User: The target is a DUF3077 domain-containing protein from Sphingomonas.

Target sequence: MTNTRDRLSDADQAVTAVANCIASVALGFAEAGQIEAANKMMNLFEQLNNQLLPPGHYRNWLQSAVDAHRIGLKTSGLDDRQS

Starting minibinder: MSREEEEEIMERHLARIISRLFSPRKIEKLREVAEEKDEETREILEELADEIEEAREEGRVSRRSLRRMISLIKRFFRRGPPRYRSYFFFLFQL

Backbone model:
Amino acid sequence: MTNTRDRLSDADQAVTAVANCIASVALGFAEAGQIEAANKMMNLFEQLNNQLLPPGHYRNWLQSAVDAHRIGLKTSGLDDRQS
Amino acid sequence: MSREEEEEIMERHLARIISRLFSPRKIEKLREVAEEKDEETREILEELADEIEEAREEGRVSRRSLRRMISLIKRFFRRGPPRYRSYFFFLFQL
């Protein structure tokens, strides 16, 4: 049993929850065949992170969320629809 | 930059993210997508839409909403097929 989450700050937990929420919504859109909507959401998320956050730990963390979504979309096969 | 400053910057950034990514139209689209899913997935997505909408209205993610979001996210990724494991990578940080 670990208490790792008990040591995360409120901001760390919120960052992680919001990033995973966005990934969940984007995946939900992709599963419904709405690949362009999922991609647009992740692109805007990436843009906002890079425009509004200084380089640092949180920006890197949020970029990891973007990267994981894009990798997950490729490994799931959901993004290979060209129609 | 101090830890307090980073946290304040992140709180403002998260509020901006909620406002920009989750317009009322986007939330409605999420609910429409949810209607196409099996009952478990639909419930998760509808509850996520509710939490997103509340956060948008308040301009912040409350501690209660944060806990609900974390629970919903974990359920969402666990109900999916094994090929979603790359997404699952985030959940170890919650």

Advisor: All structures and binding changes here come from a computational model of the interface, not from measurement.

User: What does p.Phe89His do to the binder?

Advisor: Computed binding goes down sharply. Phe89, in the binder's last helix, rests against target Ala68 in the parent, but with histidine the complex cannot be modelled reliably. A more polar ring may suit this nonpolar contact poorly.

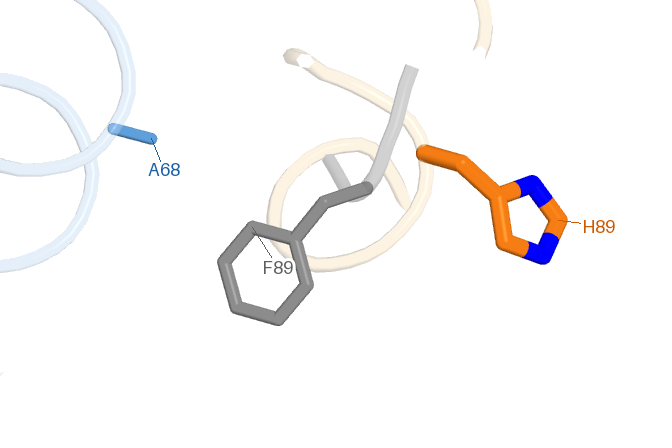
Binder p.Phe89His beside target Ala68, with the old side chain gray, the new one orange and target residues blue. These views use one predicted model apiece and draw its polar contacts as dashes; the description keeps to bonds found in a majority of the models.

User: And p.Leu14Ala, in the first helix?

Advisor: It brings a large drop in computed binding. The parent's leucine lies against target Ala14, Val15 and Val18, whereas the mutant has no dependable placement. Alanine is probably too short to cover that hydrophobic patch.

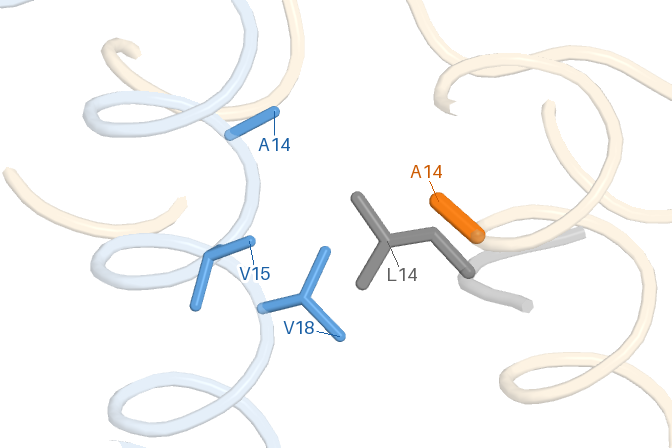
Binder p.Leu14Ala, overlaid on the parent's pose, with target Ala14, Val15 and Val18.

User: How does p.Leu30Ala fare?

Advisor: Computed binding falls steeply. From the second helix, Leu30 reaches target Val25 and Phe29. The alanine design's position on the target is uncertain, so lost hydrophobic contact is a likely explanation but only an inference.

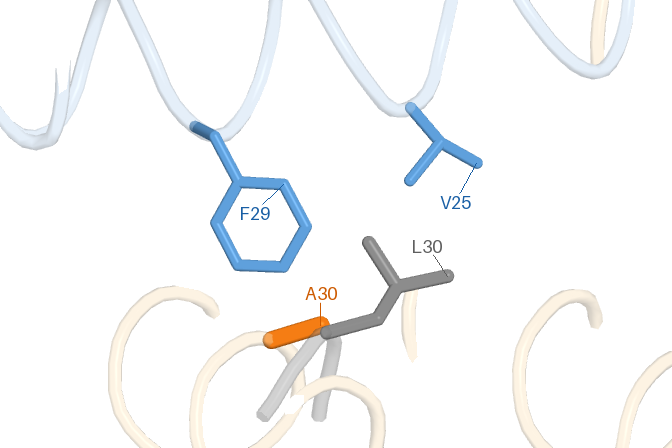
Binder p.Leu30Ala with target Val25 and Phe29.

User: What about p.Phe77Val, in the fourth helix?

Advisor: Computed binding goes down. Phe77 only grazes target Asn20 and Ser24, and valine keeps no consistent contact. Despite some gains elsewhere, binder Arg79 loses its salt bridge to target Glu31, and binder Leu30 leaves target Phe29. The ring may matter by supporting its neighbours.

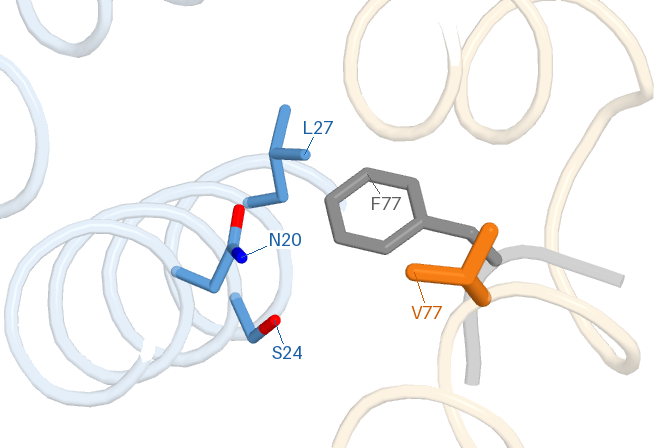
Binder p.Phe77Val with target Asn20, Ser24 and Leu27.

User: What happens with p.Leu14Trp?

Advisor: Computed binding goes far down, and no trustworthy arrangement emerges. Tryptophan is presumably too bulky for leucine's place against target Ala14, Val15 and Val18. Together with the alanine result, this suggests a site that needs a medium-sized side chain.

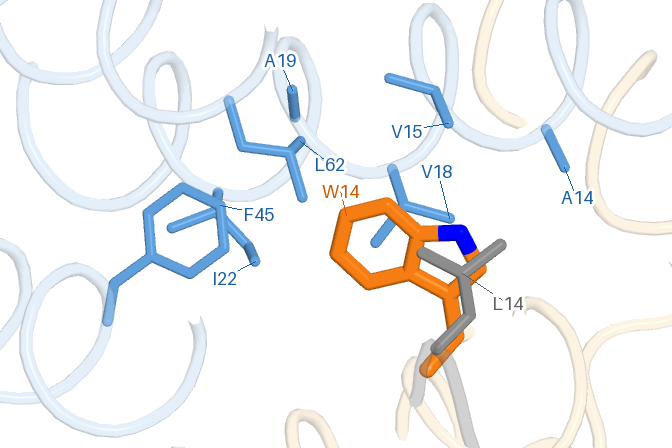
Binder p.Leu14Trp amid target residues including Ala14, Val15, Val18 and Phe45.

User: And p.Leu21Pro?

Advisor: The loss in computed binding is large. Leu21, at the end of the first helix, nestles among target Ile22, Leu44, Phe45 and Leu48, while the proline design cannot be placed with confidence. Proline lacks leucine's reach and a backbone hydrogen-bond donor, so it may disturb both the hydrophobic fit and the helix.

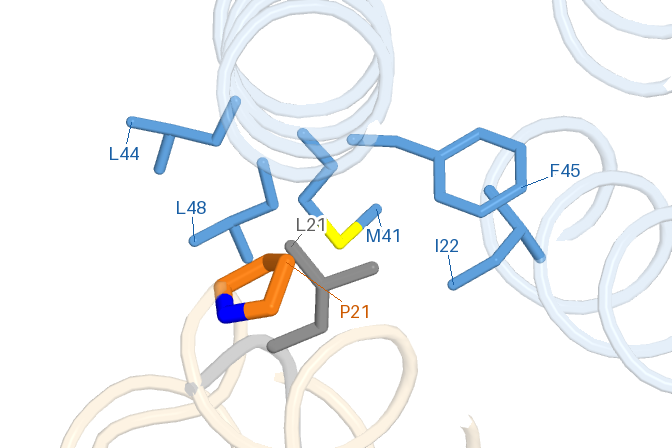
Binder p.Leu21Pro with target Ile22, Met41, Leu44, Phe45 and Leu48.

User: What does p.Met10Phe give?

Advisor: Much lower computed binding. In the first helix, Met10 fits between target Val15, Leu53, Tyr58 and Leu62. With phenylalanine, the modelled complex is unreliable. A rigid ring probably cannot follow the space that flexible methionine fills.

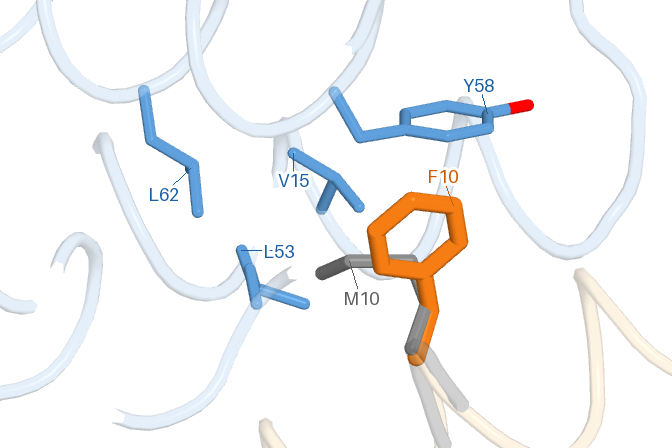
Binder p.Met10Phe with target Val15, Leu53, Tyr58 and Leu62.

User: How about p.Leu66Ile, in the fourth helix?

Advisor: Computed binding goes up, and this design becomes the parent. Leucine touches target Gln13, Ala14 and Ala17, while isoleucine keeps just the alanines. Binder Ile18 now meets target Val18, and binder Met69 meets target Cys21, although binder Met10 and His13 lose contacts, including His13's hydrogen bond to target Asn49. Branching closer to the backbone may seat the surrounding nonpolar residues better.

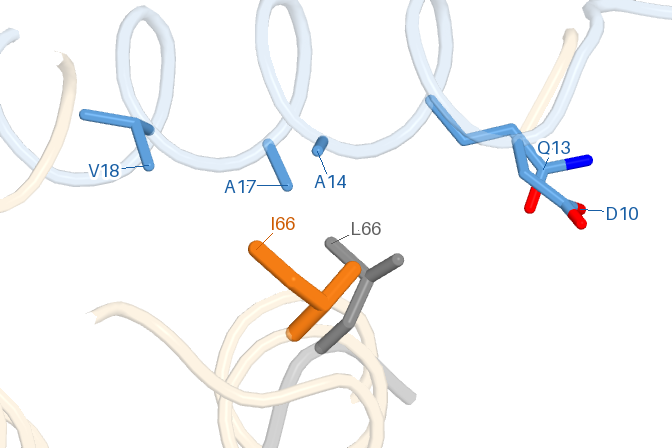
Binder p.Leu66Ile with target Asp10, Gln13, Ala14, Ala17 and Val18.

User: What is the effect of p.Tyr84Ile?

Advisor: Computed binding holds level, so the parent stays. Tyr84, in the fifth helix, contacts target Leu27, Glu31, Ser76 and Leu78, and hydrogen-bonds to that glutamate. Isoleucine merely brushes target Leu27 and Ser76. The contacts don't explain why giving up so much costs so little.

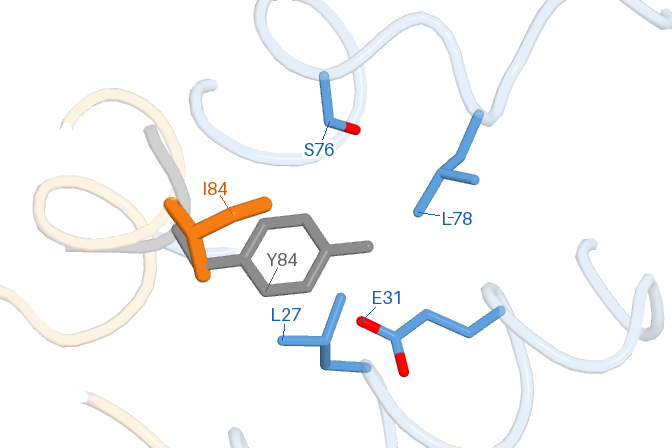
Binder p.Tyr84Ile with target Leu27, Glu31, Ser76 and Leu78.

User: And p.Ile52Glu, in the third helix?

Advisor: Computed binding goes down heavily. Isoleucine sits against target Cys21, whereas glutamate finds no lasting partner. A few contacts form elsewhere, but binder Phe22 leaves target Met41, and the binder loses Arg79's salt bridge to target Glu31 and Arg83's hydrogen bond to the target Ser76 backbone. A charge in this nonpolar spot may unsettle the binder's own helices.

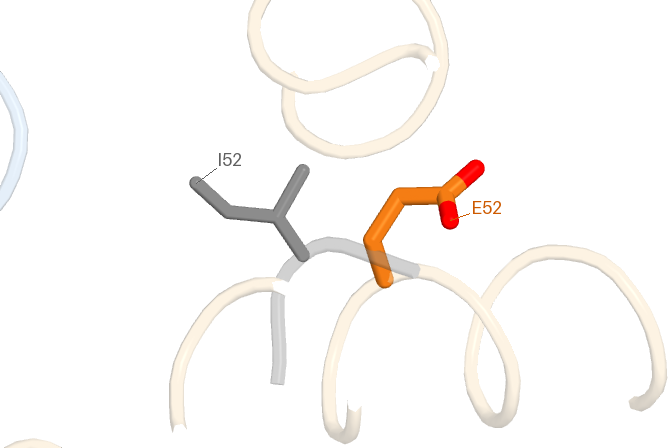
Binder p.Ile52Glu, with the parent overlaid on the new pose and no target residue near enough to draw.

User: What comes of p.Phe90Thr?

Advisor: There is no real change in computed binding, and the mutation is not kept. Phe90, in the last helix, leans on target Trp61, while threonine only skims target Thr16 and Trp61. New contacts may compensate, including binder Phe88 with target Ala23 and binder Leu94 with target Leu8.

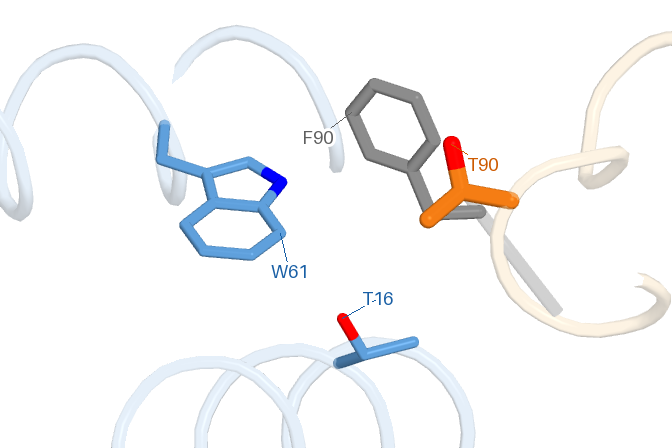
Binder p.Phe90Thr with target Thr16 and Trp61.

User: How does p.His13Arg do?

Advisor: Computed binding rises, making this the new parent, with Ile66 retained. In the first helix, histidine touches target Leu52 and Leu53, while arginine touches only Leu53 and forms no salt bridge. Binder Met10 regains target Leu53, and binder Ile17 gains target Leu48 and Leu52. The flexible arginine may let these hydrophobic neighbours settle closer.

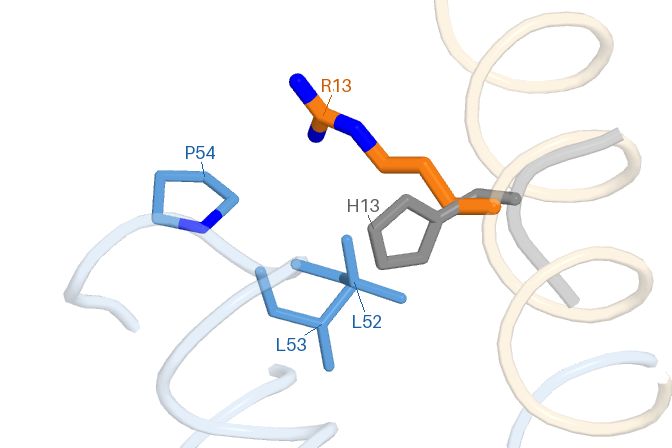
Binder p.His13Arg with target Leu52, Leu53 and Pro54.

User: What about p.Ser86Gly, in the fifth helix?

Advisor: Computed binding stays about the same, and so the parent stands. Serine makes glancing contact with target Ala68, Gly72 and Thr75, and glycine still skirts the first two. Binder Leu91 picks up target Asn20. The serine hydroxyl seems to contribute little.

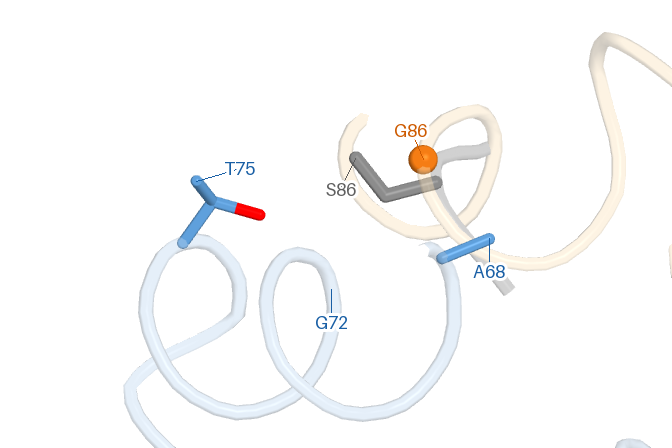
Binder p.Ser86Gly with target Ala68, Gly72 and Thr75.

User: And p.Lys37Glu, in the loop after the second helix?

Advisor: Computed binding is essentially unmoved, and the mutation is left behind. Lysine's salt bridge to target Glu31 gives way to two negative charges close together, while binder Leu30 regains target Phe29. A loop residue may have enough freedom and water around it to soften the repulsion.

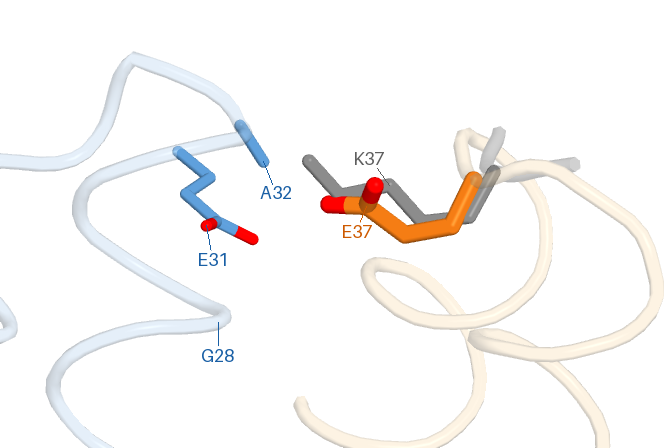
Binder p.Lys37Glu with target Gly28, Glu31 and Ala32.

User: What does p.Lys37Arg do?

Advisor: It leaves computed binding flat, so lysine stays. Arginine preserves the salt bridge and also lies against target Glu31, and binder Leu30 again meets target Phe29. Since either charge performs similarly, this bridge appears unimportant.

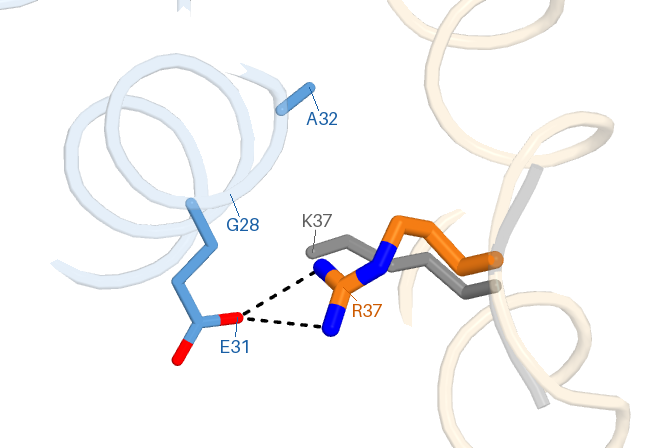
Binder p.Lys37Arg with target Gly28, Glu31 and Ala32.

User: How does p.Ile70Gln turn out?

Advisor: Computed binding shows no clear shift, and the parent is unchanged. Ile70, in the fourth helix, covers target Ala17, whereas glutamine only lightly meets target Gln13 and Ala17. Binder Phe88 leaves target Ser24, but binder Met69 reaches target Ala17 and binder Phe77 gains target Ser24 and Leu27. These neighbours may make up the difference.

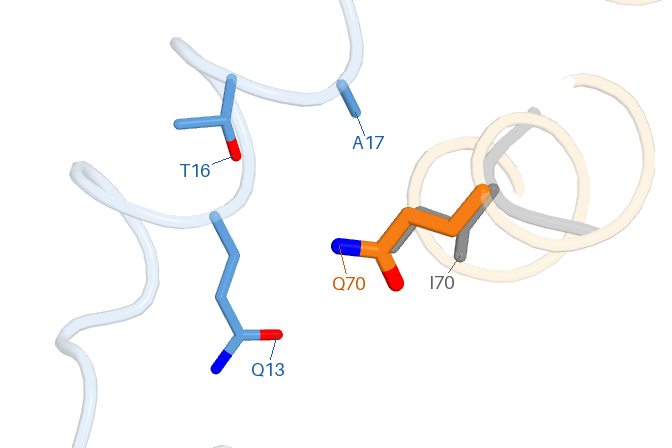
Binder p.Ile70Gln with target Gln13, Thr16 and Ala17.

User: And p.Leu21Phe?

Advisor: Computed binding goes down by a wide margin, so leucine stays. Both side chains contact target Ile22, Met41, Leu44, Phe45 and Leu48. However, binder Phe22 trades target Met41 for Ile22, binder Met69 leaves target Cys21, and binder Arg83 loses its hydrogen bond to the target Ser76 backbone. The larger ring probably nudges the binder out of place. As with proline, this pocket seems to favor leucine's shape.

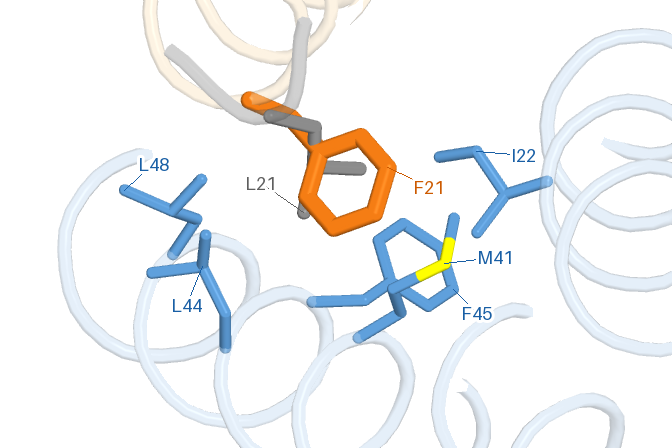
Binder p.Leu21Phe with target Ile22, Met41, Leu44, Phe45 and Leu48.

User: Which design is best overall?

Advisor: It is p.His13Arg/p.Leu66Ile, with computed binding far above that of the starting design and a confidently predicted interface.

Final sequence: MSREEEEEIMERRLARIISRLFSPRKIEKLREVAEEKDEETREILEELADEIEEAREEGRVSRRSIRRMISLIKRFFRRGPPRYRSYFFFLFQL

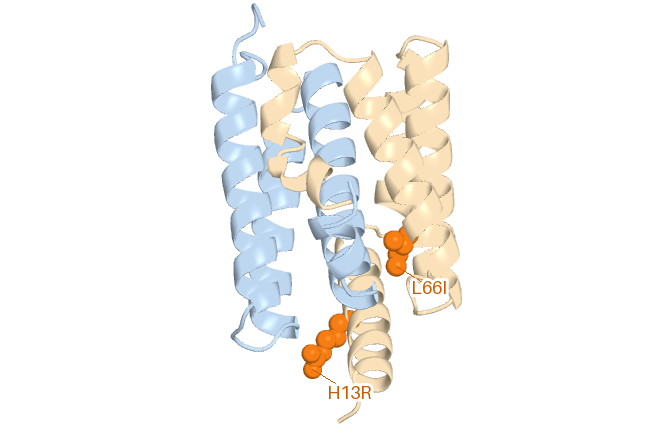
The whole final complex, with the target pale blue, the binder pale orange and the side chains that differ from the start as orange spheres.

User: What does this target want from a binder?

Advisor: The predictions favor closely fitted hydrophobic side chains against the target's helices. The binder's first helix is central, with flexible Met10 against target Val15, Leu53 and Tyr58, Leu14 against target Ala14, Val15 and Val18, and Leu21 in the pocket around target Ile22, Phe45 and Leu48. They also favor nonpolar binder Leu30 by target Val25 and Ile52 by target Cys21, and keeping phenylalanine at binder positions 77 and 89. Binder Arg13 and Ile66 each raise computed binding, apparently by improving their neighbours' fit.

Binder positions 37, 70, 84, 86 and 90 tolerate the substitutions tried, even when a salt bridge or hydrogen bond is lost. The binder changes the predictions disfavor are aromatic bulk at 10, 14 or 21, shortening at 14, 30 or 77, proline at 21, a negative charge at 52 and histidine at 89.